Engineer: The target is an NADP-dependent 3-hydroxyisobutyrate dehydrogenase-like protein from Actinomycetes.

Target sequence: MVGGDDRTYARVEPILRVLGKPTHIGANGQGLALKLAINISLAVQMLALSEGLLLADRSGVDRKLALQVMTESAIGSPMLKARAPLVLQLPDEAWFEIRLMQKDVDLALDLGRSLGVPLPSTISADEVLAVARTLGFARRDIAAFFAVLDQLTSDR

Starting minibinder: MKKYDPEVISRKLERAEELLERVIAGPVSEEELEELVEEIEELIEEFAENFENGGRLEDLAEEYGLEDPGYSAFILNEMINYLEDKLEDAQ

A model of the two together, with the target as the first chain:
């Protein structure tokens, strides 16, 4: 559903066109734009956490200590802290599935191209999401990045 | 995989999206902020009653509070992600 005058519609049209589902979008599309912005940051942060955690783990640092430092100290965030319990013990029911994060990442990349906004870290996260799907993690939570990287490292 | 009623999912998703837009727009008064917080709390409670693991959002709201628009927006976004996931599975 698209609302507002012509000037307002023109400002949000690229977002609505990329998303393709305006019936769940607020009048100006800003809620969905913010959703995509949050989700690409979520993906990149979870990937960065997972890379750092695996690096520390394979260097002999206790996994639980490393996770605590990375999520609860100055390098962490409220989002990372909230998701930390899922990283080492993936839930049976995903809160946010890898396949659906990839869908949002693809939408964000399309929107970025449309608006001329470069998204280099998002591109990297998209590549890891694609690998995660081929490894059978499509329906696992996005906290599974650690398990995905760990599997790739062990398979070498 | 638990199967949910797609109409229930859709109604809550639409409500969460509406509330997120109101958070972004910002309340213009303390009374409007109180009403917005109450509506978000009610939606979180309904969500917890209808969906597995839904208590997670109640825990987040208790820890961080809903008067801060950043935490309100984050919590609503977490709910939206979950509901979109379940709507896709229910269709």
């Amino acid at each position: 559903m698209v609302g507002g005058d012509d000037r307002t519609y023109a400002r949000v049209e690229p977002i609505l066109r990329v998303l393709g589902k305006p019936t769940h979008i607020g009048a100006n599309g800003q809620g969905l734009a913010l959703k995509l912005a949050i989700n690409i940051s979520l993906a990149v942060q979870m990937l960065a956490l997972s890379e750092g955690l695996l690096l520390a783990d394979r260097s002999g640092v206790d996994r639980k200590l490393a996770l605590q430092v990375m999520t609860e100290s100055a390098i962490g965030s409220p989002m990372l802290k909230a998701r930390a319990p899922l990283v080492l013990q993936l839930p049976d029911e995903a809160w946010f599935e890898i396949r659906l994060m990839q869908k949002d990442v693809d939408l964000a990349l399309d929107l970025g191209r449309s608006l001329g906004v470069p998204l280099p870290s998002t591109i990297s996260a998209d590549e890891v999401l694609a690998v995660a799907r081929t490894l059978g993690f499509a329906r696992r939570d996005i906290a599974a990045f650690f398990a995905v990287l760990d599997q790739l490292t062990s398979d070498r | 995989m638990k199967k949910y009623d797609p109409e229930v999912i859709s109604r809550k998703l639409e409500r969460a999206e509406e509330l997120l837009e109101r958070v972004i727009a910002g309340p213009v008064s303390e009374e409007e902020l109180e009403e917005l917080v109450e509506e978000i709390e009610e939606l979180i409670e309904e969500f917890a009653e209808n969906f597995e693991n839904g208590g997670r959002l109640e825990d987040l709201a208790e820890e961080y509070g809903l008067e801060d628009p950043g935490y309100s927006a984050f919590i609503l976004n977490e709910m939206i992600n979950y509901l979109e996931d379940k709507l896709e599975d229910a269709q």

Analyst: Every structure and binding outcome here is predicted, and nothing is measured.

Engineer: Rate Asn77Leu/Tyr82Trp/Glu88Ser in the binder: helps, hurts, or neutral?

Analyst: It hurts predicted binding badly. On the binder's fourth helix, Asn77 hydrogen-bonds to target Asn39, Tyr82 hydrogen-bonds to target Glu93, and Glu88 pairs with target Arg99 and Lys103. The variant has no reliable pose. Losing those polar groups is a plausible cause, and the starting design remains the baseline.

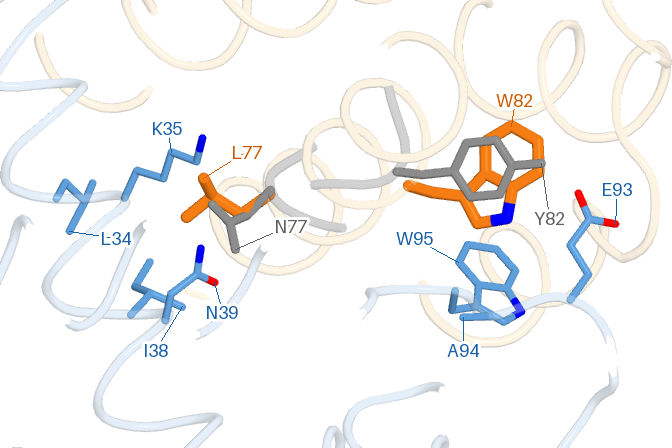
Asn77Leu/Tyr82Trp near target Asn39, Glu93 and Trp95, with old side chains gray, new ones orange and target residues blue. Throughout, dashed lines are the polar contacts of just the one model drawn; the description keeps to bonds found in a majority of the models.

Engineer: How would Ile24Leu/Phe47Tyr change engagement with the target?

Analyst: It weakens predicted engagement. Ile24, on the first helix, touches target Leu34, and Phe47, on the second, rests against target Trp95. Both substitutions are conservative, yet no dependable pose emerges, so the cause is unclear.

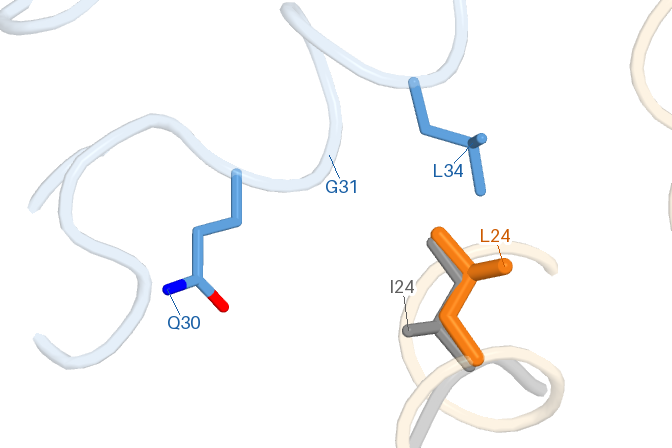
Ile24Leu beside target Gln30, Gly31 and Leu34.

Engineer: Does Phe47Thr/Tyr64Glu/Tyr82Gln hold the target more firmly than the baseline does?

Analyst: No, less firmly in the model. Phe47 and Tyr82 lie against target Trp95, while Tyr64, on the third helix, meets target Pro78. The variant's placement is uncertain, but trading these rings for polar groups probably removes useful packing.

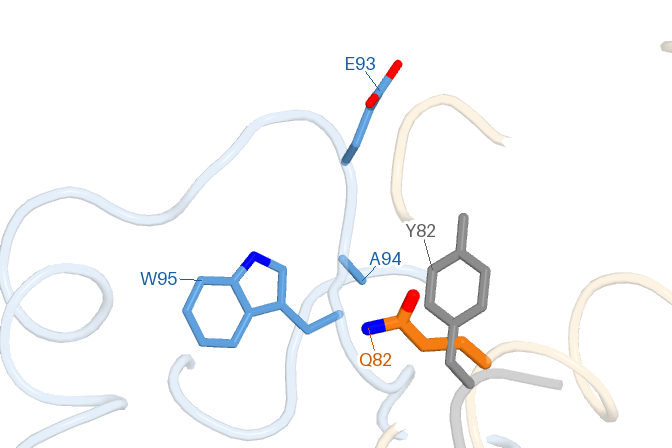
Tyr82Gln near target Glu93, Ala94 and Trp95.

Engineer: True or false: Glu63Trp/Asn77Leu would cost some binding.

Analyst: True, a large loss is predicted, with no trustworthy pose. Tryptophan cannot keep the salt bridge from third-helix Glu63 to target Lys81, nor leucine the hydrogen bond to target Asn39. Asn77Leu recurs from the first step, making it a suspect, though it never appears alone.

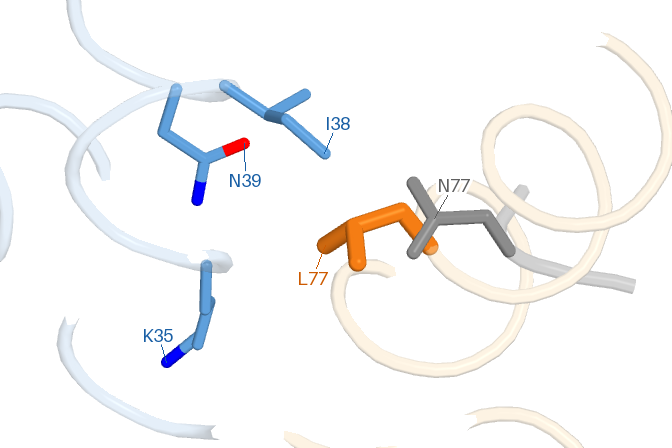
Asn77Leu among target Lys35, Ile38 and Asn39.

Engineer: Which way does Lys12Ile/Ile24Arg/Asp85Gln shift affinity?

Analyst: Upward; predicted affinity rises, and this becomes the baseline. Asp85, on the fourth helix, sits uncomfortably near the like charge of target Glu97. Neutral Gln85 keeps the hydrogen bond to that residue's backbone, still packs against target Leu100, and adds a bond to the backbone of target Ala94. Position 12 has no steady contact either way, and Arg24 only grazes target Ile38.

The pose also shifts. Binder Arg56 moves clear of target Arg83 and bonds to the backbone of target Ala82, which binder Leu60 and Phe74 now touch, while the Glu63 salt bridge disappears. Relieved repulsion may explain the gain, but no substitution is isolated.

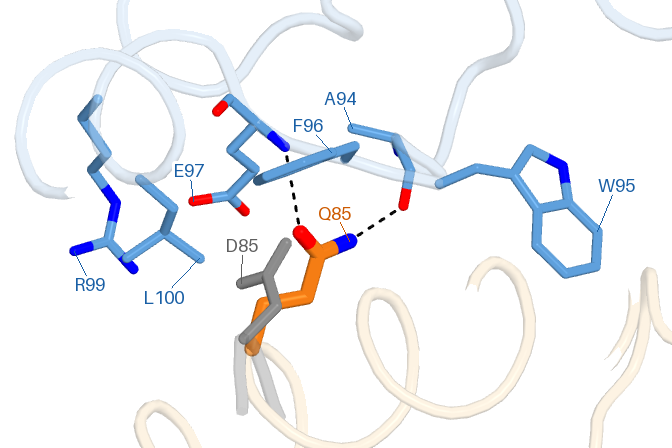
Asp85Gln beside target Ala94, Glu97 and Leu100.

Engineer: Does Phe47Val/Arg56Trp/Gln85His help, hurt, or do neither?

Analyst: It hurts predicted binding greatly. Val47 no longer reaches target Trp95. Trp56, on the third helix, still touches that ring but loses arginine's bond to target Ala82. His85 bonds to target Glu97 but not Ala94. As the pose shifts, binder Leu57 and Tyr82 also leave Trp95, suggesting that the cluster around it matters.

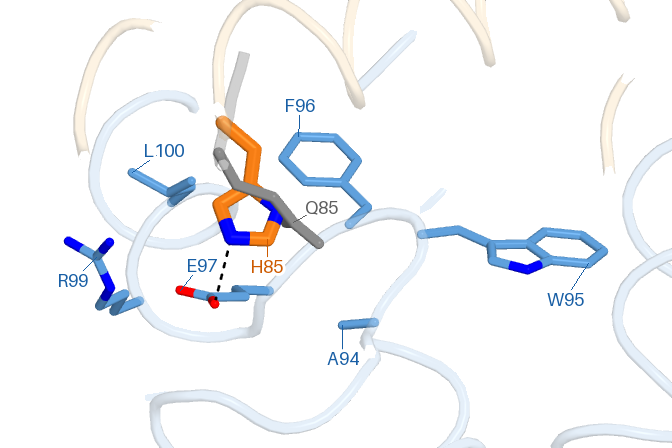
Gln85His near target Ala94, Glu97 and Leu100.

Engineer: What would Glu21Asp/Phe47Tyr/Asp89Leu do to engagement?

Analyst: It sharply weakens predicted engagement. Asp89, on the fourth helix, forms salt bridges with target Arg99 and Arg139, which leucine merely brushes. Those pairings may outweigh the repulsion from nearby target Glu97. The pose also moves, and binder Tyr47 and Leu57 both lose target Trp95. Position 21, on the first helix, makes little contact in either form.

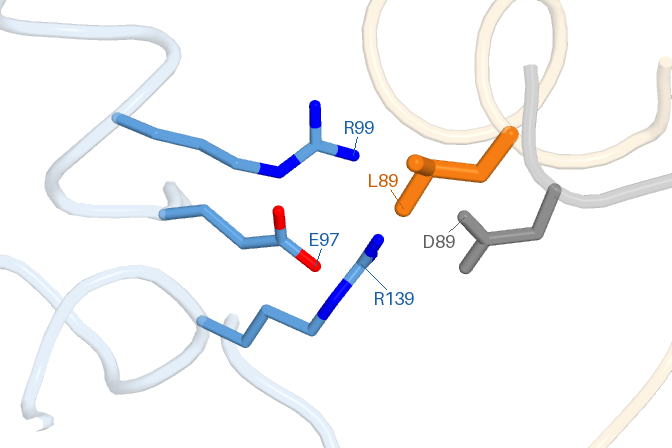
Asp89Leu facing target Glu97, Arg99 and Arg139.

Engineer: I'm curious whether Arg56Ile/Tyr71Ala gives a firmer hold than the baseline.

Analyst: No, the predicted hold is far weaker, and the pose is unresolved. Isoleucine cannot donate Arg56's hydrogen bond to the backbone of target Ala82. Alanine removes the fourth-helix ring that rests on target Pro78. Either loss could contribute.

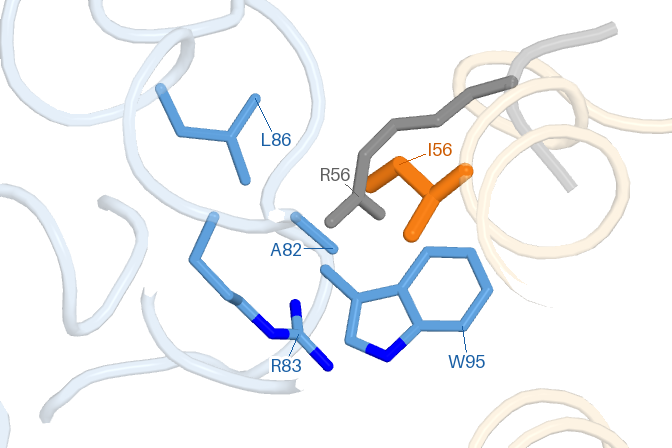
Arg56Ile near target Ala82, Arg83, Leu86 and Trp95.

Engineer: True or false: Glu21Met/Arg56Val gives up some binding.

Analyst: True, predicted binding falls steeply, leaving no credible pose. Glu21 has no steady contact in the baseline, so suspicion falls on position 56. Short, branched valine probably cannot replace an arginine that both lies along target Trp95 and reaches target Ala82.

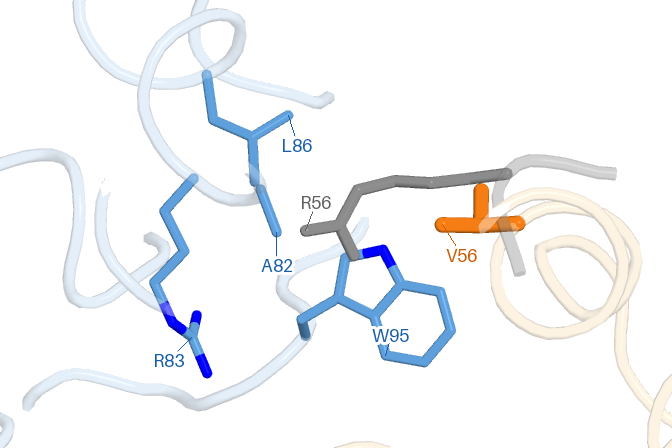
Arg56Val near target Ala82, Arg83, Leu86 and Trp95.

Engineer: Predict the direction of affinity with Tyr71Trp/Glu78Tyr.

Analyst: Downward; a large drop is expected. Glu78, on the fourth helix, pairs with target Arg83 and touches target Trp95. Tyrosine removes that charge, while Trp71 adds bulk where tyrosine meets target Pro78. Without a reliable pose, crowding and the lost salt bridge are only possible explanations.

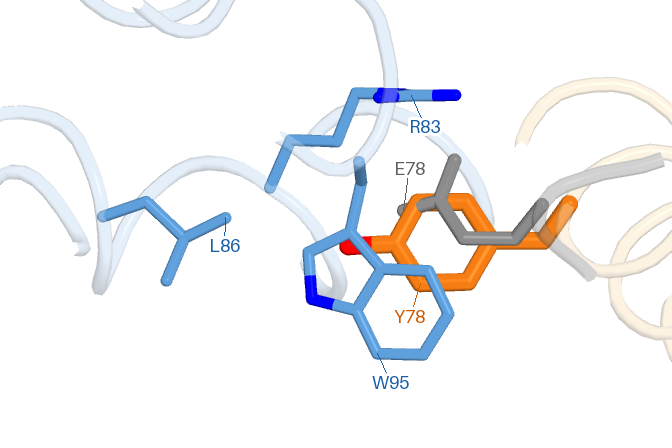
Glu78Tyr beside target Arg83, Leu86 and Trp95.

Engineer: How do you rate Phe47Ala/Arg56Glu/Leu60Asp?

Analyst: It hurts predicted binding severely, and the model settles on no pose. Alanine removes a ring from beside target Trp95. Acids replace the third-helix residues that bond to and pack against target Ala82, whose methyl group and backbone carbonyl are likely poor partners for negative charge.

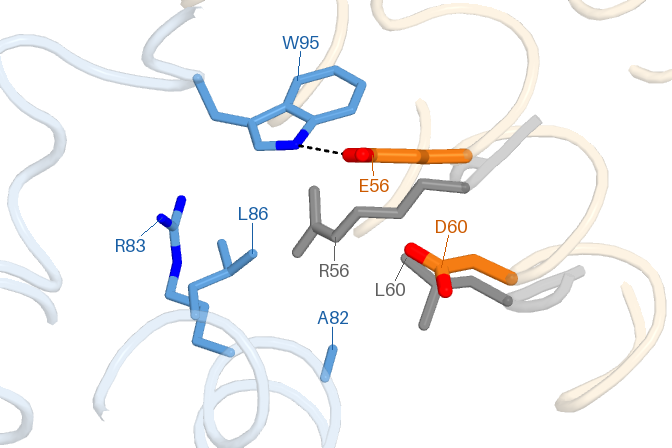
Arg56Glu/Leu60Asp around target Ala82, Arg83, Leu86 and Trp95.

Engineer: How would Phe74Ala/Glu78Asp alter engagement?

Analyst: It greatly strengthens predicted engagement and becomes the baseline. On the fourth helix, Phe74 touches target Met79 and Ala82, whereas Ala74 sits against target Pro78 and Met79. Asp78 keeps the salt bridge to target Arg83 but gives up contact with Trp95. Binder Tyr71 additionally reaches target Lys81. Smaller side chains may let the helix seat more snugly, though the credit belongs to the pair.

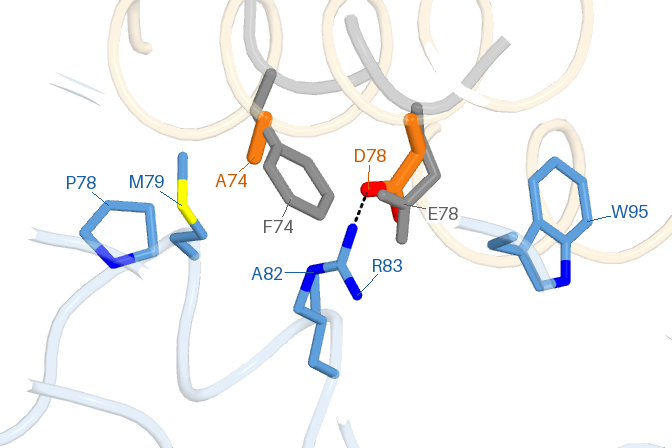
Phe74Ala/Glu78Asp beside target Pro78, Met79, Ala82, Arg83 and Trp95.

Engineer: Is the target bound more firmly with Glu21Tyr/Ala74Ile/Tyr82Asn than with the baseline?

Analyst: No, much less firmly by prediction. Glu21 touches target His24 in this baseline, and tyrosine loses that contact. Ile74 keeps alanine's partners but is bulkier. Asn82 still bonds to and touches target Trp95, yet lacks tyrosine's hydrogen bond and packing with target Glu93. Elsewhere, binder Asn53 loses target Glu93 and binder Tyr71 loses target Lys81. New contacts with Trp95 apparently do not compensate.

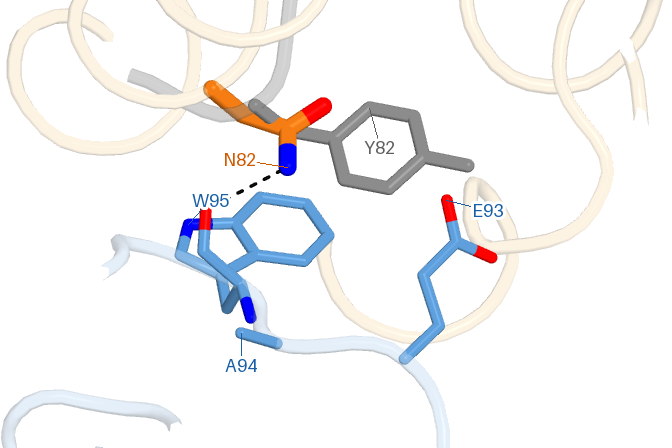
Tyr82Asn near target Glu93, Ala94 and Trp95.

Engineer: True or false: Glu21Lys/Ala74Tyr sacrifices some binding.

Analyst: True, predicted binding declines. Lys21 loses target His24. Tyr74 keeps target Met79, reaches Ala82 and hydrogen-bonds to Arg83, but leaves Pro78, and binder Tyr71 again loses target Lys81. Despite its new contacts, the ring may prop the helix away, although position 21 could also contribute.

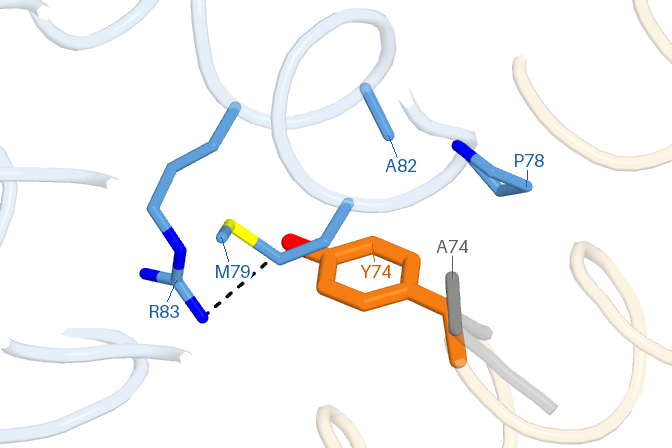
Ala74Tyr among target Pro78, Met79, Ala82 and Arg83.

Engineer: Which way does affinity move with Tyr64Trp/Tyr71Phe/Tyr82Arg?

Analyst: Downward; predicted affinity drops heavily, with no dependable pose. In the baseline, Tyr64 and Tyr71 both lie against target Lys81, and the substitutions enlarge one ring and strip the other's hydroxyl. Arg82 could in principle pair with target Glu93, but it surrenders the ring against target Trp95. The effects cannot be separated.

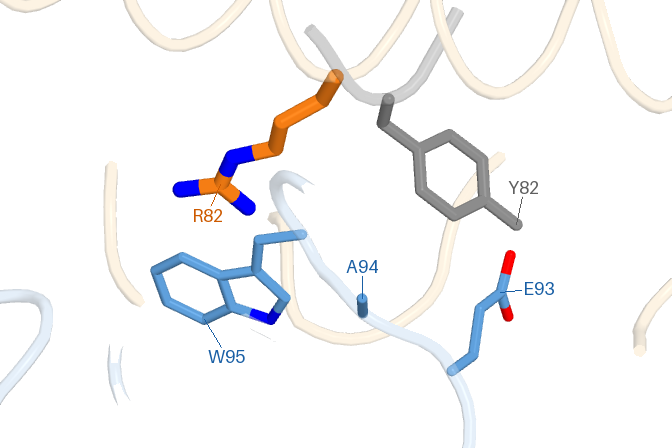
Tyr82Arg near target Glu93, Ala94 and Trp95.

Engineer: Which design is best overall?

Analyst: The one carrying Lys12Ile/Ile24Arg/Phe74Ala/Glu78Asp/Asp85Gln. It is predicted to bind far better than the start, with a confidently modelled interface.

Final sequence: MKKYDPEVISRILERAEELLERVRAGPVSEEELEELVEEIEELIEEFAENFENGGRLEDLAEEYGLEDPGYSAAILNDMINYLEQKLEDAQ

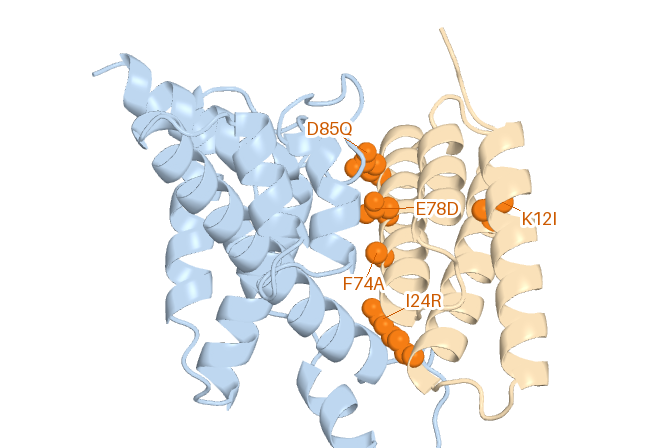
The whole final complex, with the target pale blue, the binder pale orange and side chains that differ from the start as orange spheres.

Engineer: What does this target want from a binder?

Analyst: The predictions favor surrounding target Trp95 with binder Phe47, Arg56, Leu57 and Tyr82. Arg56 also donates a hydrogen bond to the backbone of target Ala82, and Tyr82 bonds to target Glu93, as do binder Asn53 and Lys86.

Along the target's Pro78 to Ala82 stretch, they favor leucine at binder position 60, tyrosines at 64 and 71, and a small residue at 74. Binder acids meet the target's positive charges: Asp78 with Arg83, Glu84 with Lys35, Glu88 with Arg99, and Asp89 with Arg99 and Arg139. At binder position 85, neutral glutamine suits the target backbone beside Glu97.

They argue against replacing Phe47, Arg56 or Tyr82, adding bulk at 74, putting leucine at 77, or removing the acids at 78 and 89. Since every step combines substitutions, each single-position preference remains an inference.